# Mutating a nanobody against a Tistrella PqqD family protein

The target, a PqqD family protein from Tistrella (possibly a single domain of it): MGKRVVIPDDVLCQIIGETVVIFDVRSGEYLALDGVGARFWQLCQEDGDLNKAVAVLLQEYEVGEETLRADIAELVDELAAARVLTVTEA

The starting nanobody, numbered sequentially along its chain: EVQLVESGGGLVQPGGSLRLSCAASGYSLSRYIVGWYRQAPGKGREFVAAIDSGGSTDYADSVKGRFTISRDNSKNTVYLQMNSLRAEDTAVYYCAARHPFMSTFQYWGQGTQVTVSS

Computed backbone of the complex, before any changes:
């Protein structure tokens, strides 16, 4: 069993080129993701399974698995703190 | 609670040096990109320098050769060594941190004043 993420229905986002811009409804500020971060967000829009998202990213980017998993875990913490995604158990 | 705290600012004569520190508490900066920005009175905030988790650095043209950014992850601290200071370097200097997968900074310090005056 792995962790899952859910993007709440009221989170607004727009893809501009290769950048994902996310509106944080609580603060009224924008967050932006690019590169691996933008691709991760897109994968989460399709399927919230974190292990599957990491597997796809490992195929698409030249990065070590241990480093990617740590970076993704910290990114998820940042996005959850901004209330633009929620972490659940699968 | 994550906090960034700048220190090391002060009054210095032209040609002098200062070393700024940005210490984090409640949070590890080791995987984050850390930058220094500055804002002079009545002006916008401008980029000064940044360092990534692997130690790669970037500098504004106006400070290249005079300023050096470095990090000490064991102390959870980033430094800005400022040499050959000029009057135009007078500003409030802010430390900021962002996740490498984000293009926006999530954490900002409250700033430290640097004043270069004879």
């Amino acid at each position: 069993m792995g962790k899952r993420v859910v993007i709440p229905d009221d989170v607004l986002c727009q893809i501009i080129g290769e950048t994902v811009v996310i509106f944080d409804v609580r603060s009224g500020e924008y967050l932006a993701l690019d590169g691996v971060g933008a691709r991760f967000w897109q994968l989460c829009q399709e399927d919230g399974d974190l292990n599957k998202a990491v597997a796809v990213l490992l195929q698409e980017y030249e990065v070590g698995e241990e480093t990617l998993r740590a970076d993704i875990a910290e990114l998820v913490d940042e996005l959850a703190a901004a209330r633009v995604l929620t972490v659940t158990e699968a | 609670e994550v906090q960034l705290v700048e220190s090391g600012g002060g009054l210095v004569q032209p040609g002098g040096s200062l070393r700024l520190s940005c210490a984090a508490s409640g949070y590890s900066l080791s995987r984050y990109i850390v930058g220094w920005y500055r804002q002079a009175p009545g002006k916008g905030r401008e980029f000064v320098a940044a360092i990534d988790s692997g130690g790669s650095t970037d500098y504004a043209d106006s400070v290249k050769g005079r300023f050096t950014i470095s990090r000490d992850n064991s102390k959870n601290t980033v430094y800005l060594q400022m040499n050959s200071l000029r009057a135009e370097d007078t500003a409030v200097y802010y430390c900021a941190a962002r996740h490498p997968f984000m293009s926006t900074f999530q954490y900002w310090g409250q700033g430290t004043q640097v004043t270069v005056s004879s």

The site combined an acidic helical face (target D71, E74 and E78), a hydrophobic patch (V36, G37, L68, I72 and L75) and a strand (A32 and L33) leading into a loop at D34. Nanobody R31 and Y32, in CDR1, faced the acids. In CDR3, H99 and Y107 lay against the helix, F101 covered the patch, and M102 through T104 followed the strand.

All structures and binding outcomes here were predicted, not measured. Each round was compared with the best design so far, the parent sequence.

## Round 1: S103V

S103V in CDR3 left computed binding about level and was not kept. Valine preserved the backbone-to-backbone hydrogen bond with target A32 and traded serine's additional hydrogen bond there for packing against A32, L33 and D34. The exchange appeared roughly even.

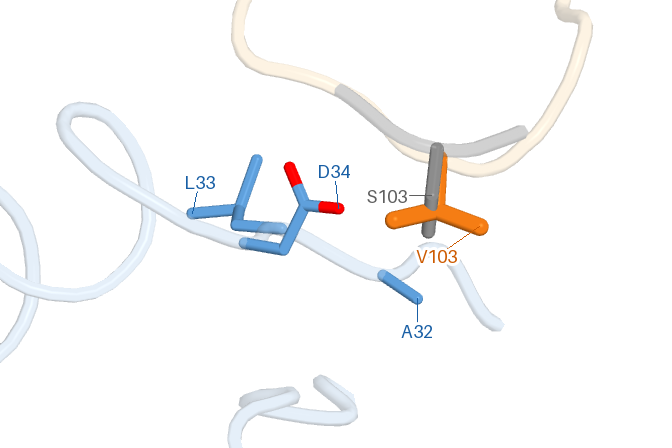
S103V beside target A32, L33 and D34, with the old side chain gray, the new one orange and target residues blue. Only one of the repeated predictions is pictured each time, with dashes for its possible hydrogen bonds; the description keeps to bonds found in a majority of the models.

## Round 2: S103H, T104P and Y107W

Together, the CDR3 mutations S103H, T104P and Y107W ranked far lower and were discarded. The original residues had hydrogen-bonded to target A32 and E78, but the mutant could not be placed reliably. Proline lacks a backbone NH and might have disturbed the loop, though no mutation could be blamed individually.

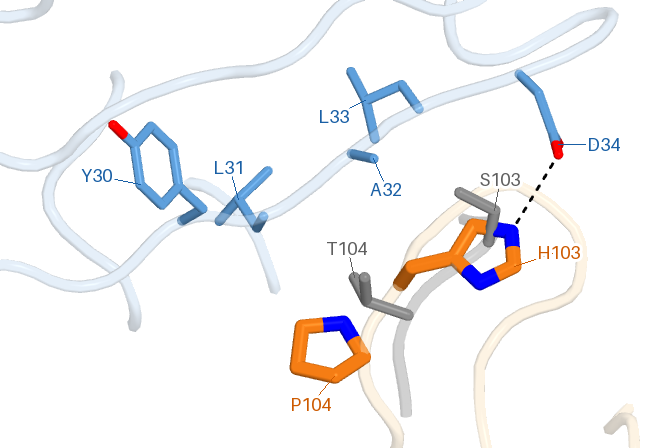
S103H and T104P beside target Y30 through D34.

## Round 3: R31F

R31F in CDR1 weakened the modelled interaction and was dropped. Phenylalanine still rested against target A70 and E74, but arginine's salt bridges to D71 and E74 were gone. Charge seemed to matter more here than packing.

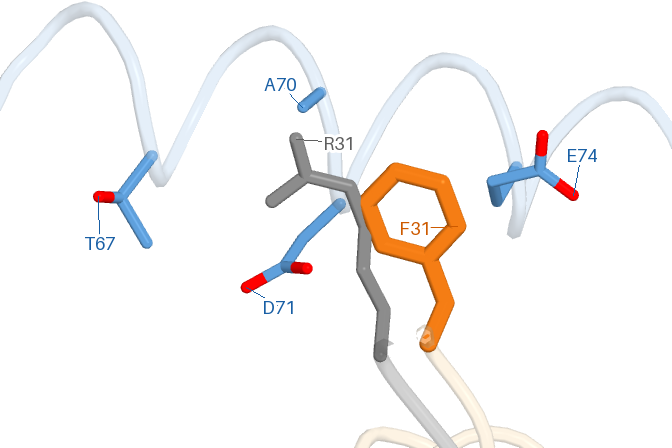
R31F with target T67, A70, D71 and E74.

## Round 4: H99G

With H99G in CDR3, computed binding fell sharply, so histidine stayed. It had hydrogen-bonded to the target backbone at D71 and L75 while packing against those residues and E74. Glycine offers no side chain and loosens a loop, either of which might explain why no dependable complex emerged.

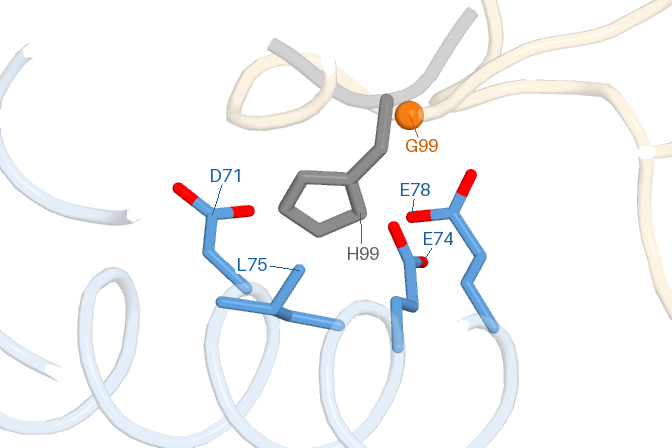
H99G with target D71, E74, L75 and E78.

## Round 5: T104I

T104I ranked lower and was set aside. Isoleucine extended threonine's packing on target L31 and A32 to Y30, but lost the hydrogen bond to the A32 backbone. Nanobody R31 also lost its salt bridge to E74. A larger hydrophobic contact evidently did not compensate.

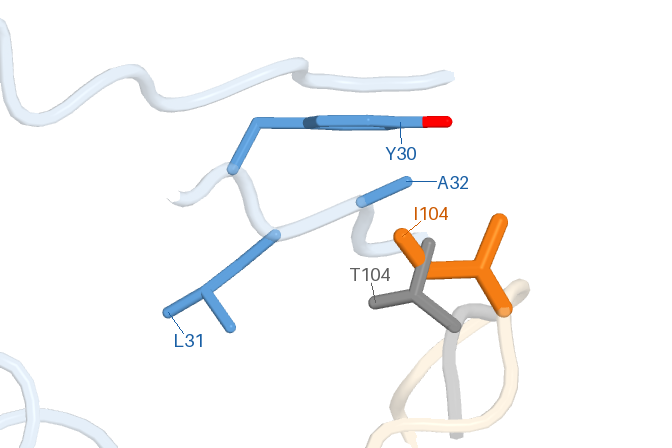
T104I against target Y30, L31 and A32.

## Round 6: Y27R, S103F and Y107H

Combining Y27R, S103F and Y107H made little difference to computed binding, and none was retained. In CDR1, Y27 had only grazed target E78, whereas arginine formed a salt bridge with D77. F103 kept the backbone pairing with A32 and leaned on A32 and D34, while H107 reproduced tyrosine's contacts with E78. Individual gains and losses may have cancelled.

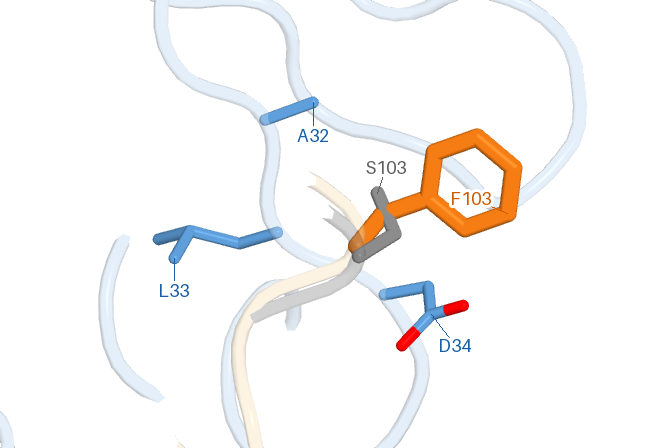
S103F beside target A32, L33 and D34.

## Round 7: T104H

T104H was predicted to diminish binding and was rejected. Histidine touched only target A32, giving up threonine's hydrogen bond and its packing on L31, and the R31 salt bridge to E74 disappeared again. Like isoleucine, it seemed a poor fit against the strand.

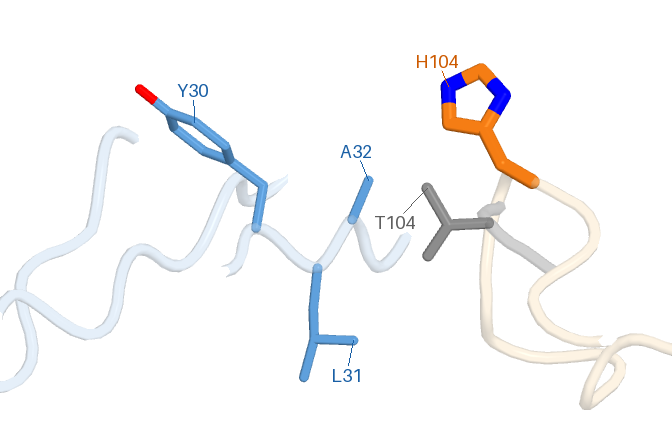
T104H against target Y30, L31 and A32.

## Round 8: S53G, S103V and T104E

The modelled interaction got stronger with S53G, S103V and T104E, and this combination became the parent sequence. Position 53, in CDR2, had no stable target contact before or after. V103 packed along the strand as in round 1, while E104 gave up threonine's contacts. In CDR1, Y27 gained a hydrogen bond to target D77, and both Y27 and Y32 packed against E74.

Valine alone had been neutral, so the gain presumably involved another mutation or the combination. The contacts did not reveal which.

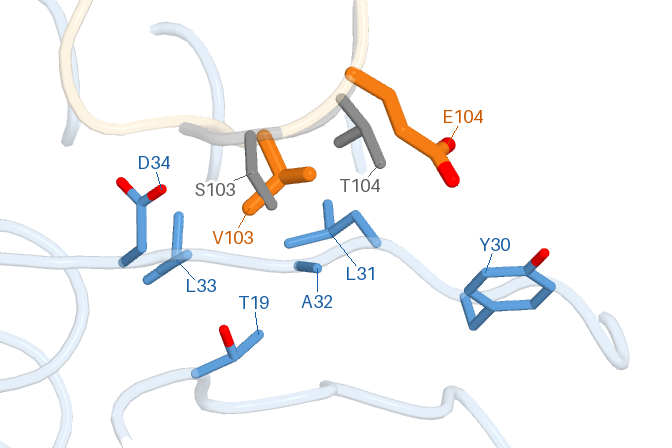
S103V and T104E with target T19 and Y30 through D34.

## Round 9: R31Q

Computed binding went down with R31Q, so arginine remained. Glutamine hydrogen-bonded to target D71 and the A70 backbone, but could not supply arginine's salt bridge to D71, and Y27 lost its bond to D77. Even a polar substitute apparently fell short without the charge.

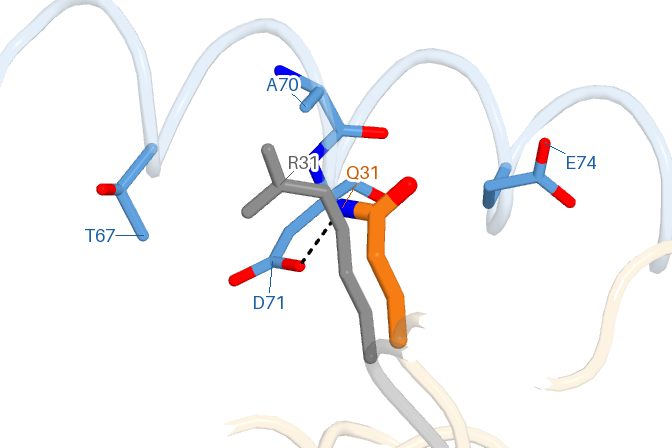
R31Q with target T67, A70, D71 and E74.

## Round 10: Y32K

Y32K in CDR1 was predicted to boost binding and joined the parent sequence. Tyrosine had packed against target E74 and E78 and hydrogen-bonded to E78. Lysine instead formed a salt bridge with E74, while Y27 moved over to E78 and F101 regained contact with L68. A further cation probably suited this acidic face, especially with Y27 taking over tyrosine's old role.

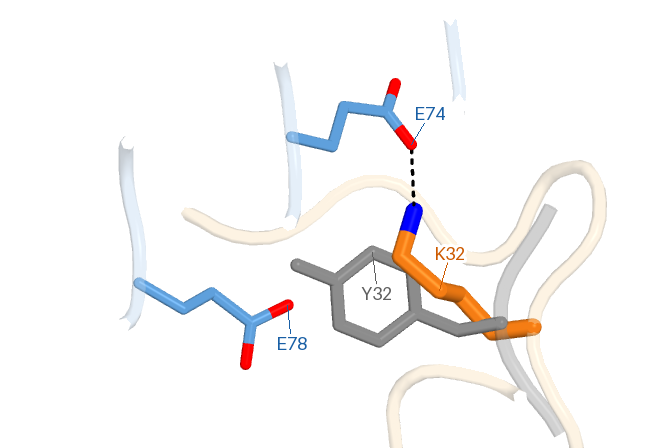
Y32K facing target E74 and E78.

## Round 11: Y27H

Y27H ranked lower and was not carried forward. Tyrosine's hydrogen bond and packing with target E78 vanished, perhaps because histidine was too short to reach. K32 picked up a salt bridge to E78, but R31 lost its own to E74.

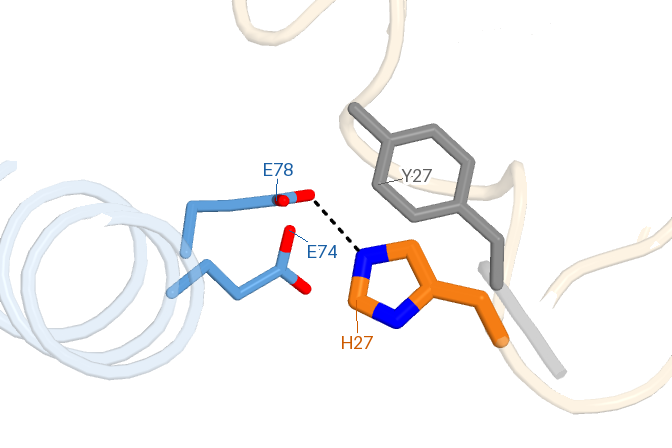
Y27H near target E74 and E78.

## Round 12: V103A

V103A left the modelled interaction essentially unchanged, and valine stayed. Alanine kept the backbone hydrogen bond to target A32 and the packing on A32, L33 and D34, while E104 gained a hydrogen bond to Y30. This position seemed to work mainly through its backbone.

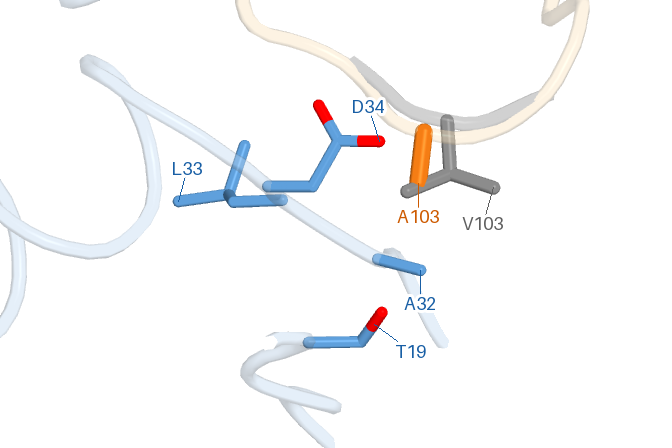
V103A with target T19, A32, L33 and D34.

## Round 13: H99L

H99L made the modelled interaction much weaker and was discarded. Leucine packed against target E74, L75 and E78 but could not make histidine's hydrogen bond to the D71 backbone. Y27 also let go of E78, and F101 of L68. Filling the space was apparently insufficient.

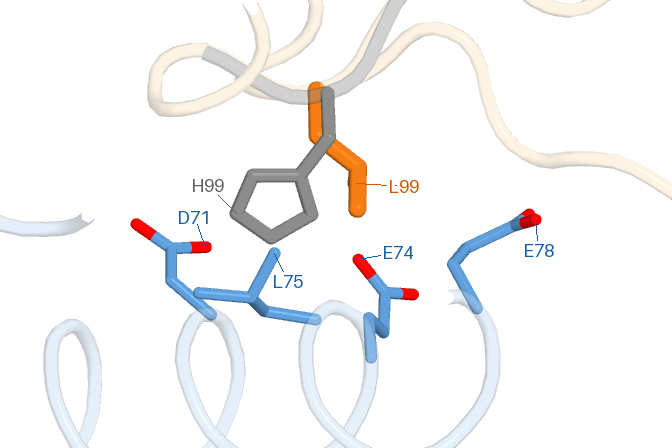
H99L with target D71, E74, L75 and E78.

## Round 14: K32A

Computed binding dropped steeply with K32A, and lysine was retained. Alanine made no lasting target contact, and E74 lost its salt bridges to K32 and R31 alike. This position seemed to need a side chain long enough to engage the acids, as tyrosine and lysine were.

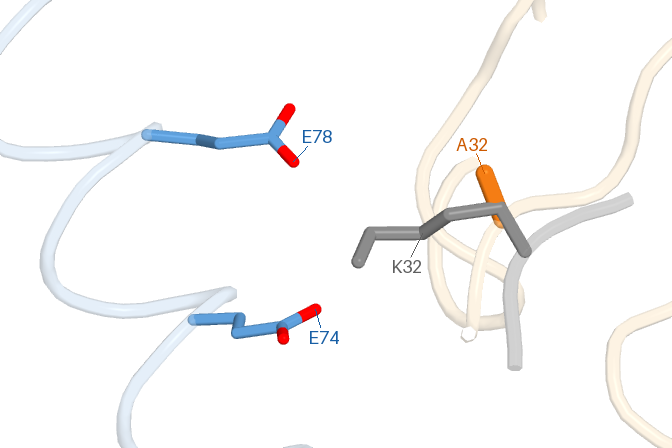
K32A facing target E74 and E78.

## Round 15: H99R

H99R ranked far lower and was dropped. Histidine's snug contacts with target D71, E74 and L75 gave way to a complex with no trustworthy placement. Despite the surrounding acids, positive charge was no substitute, suggesting that histidine's compact shape and hydrogen-bond geometry mattered together.

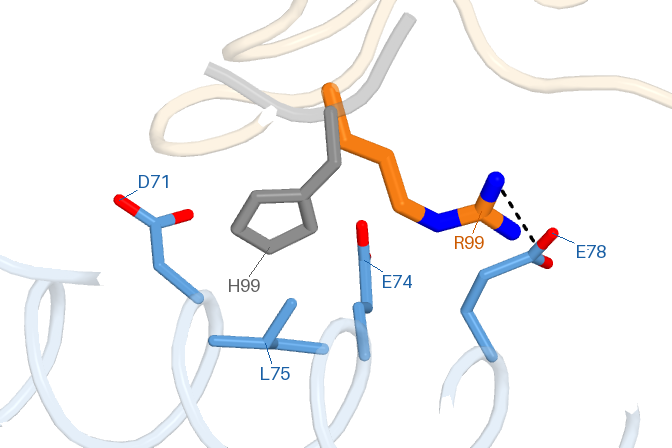
H99R with target D71, E74, L75 and E78.

## Round 16: S30N

S30N in CDR1 had no appreciable effect on computed binding and was not adopted. Neither serine nor asparagine engaged the target consistently, as would be expected of a position outside the interface.

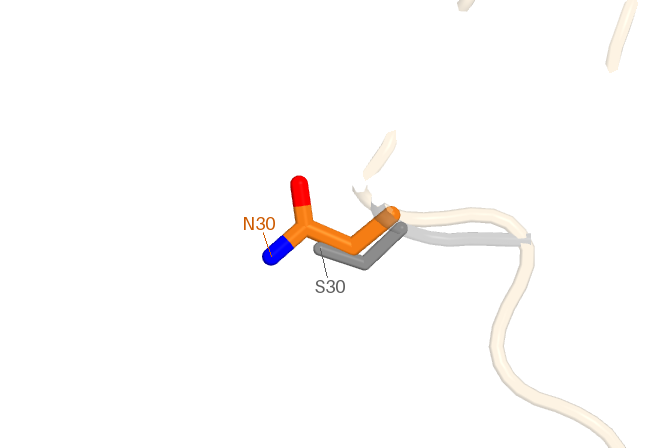
S30N, with no target residue near enough to draw.

## Round 17: R31Y

R31Y was predicted to diminish binding greatly and was rejected. Where arginine had formed salt bridges with target D71 and E74, tyrosine only brushed D71. As with phenylalanine and glutamine, the missing charge was the likely cause.

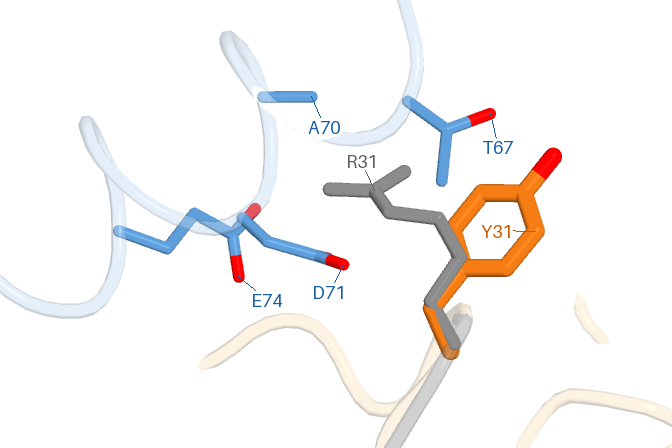
R31Y with target T67, A70, D71 and E74.

## What this target wants from a binder

The best design came from round 10, carried Y32K, S53G, S103V and T104E, and ranked far higher than the start, with a confidently predicted interface.

Its sequence: EVQLVESGGGLVQPGGSLRLSCAASGYSLSRKIVGWYRQAPGKGREFVAAIDGGGSTDYADSVKGRFTISRDNSKNTVYLQMNSLRAEDTAVYYCAARHPFMVEFQYWGQGTQVTVSS

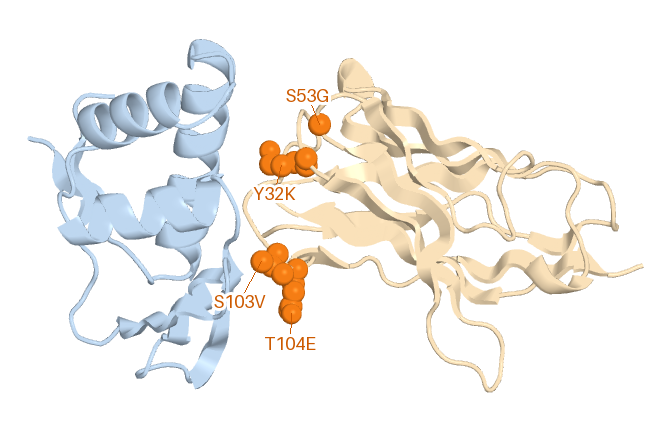
The final complex, with the target pale blue, the nanobody pale orange and side chains that differ from the start as orange spheres.

The predictions favored long, positively charged CDR1 side chains against the acidic helix: R31 for target D71 and E74, and K32 for E74, with Y27 reaching E78. In CDR3 they favored histidine at 99, fitted against the helix and hydrogen-bonded to the D71 backbone. F101 covered the hydrophobic patch and M102 lay against L75 and E78, though neither was varied. Position 103 paired with the A32 backbone and tolerated serine, valine or alanine.

The changes to avoid, by these predictions, were neutral residues at 31, shortening 27 or 32 until contact was lost, replacing H99 even with a cation, and isoleucine or histidine at 104.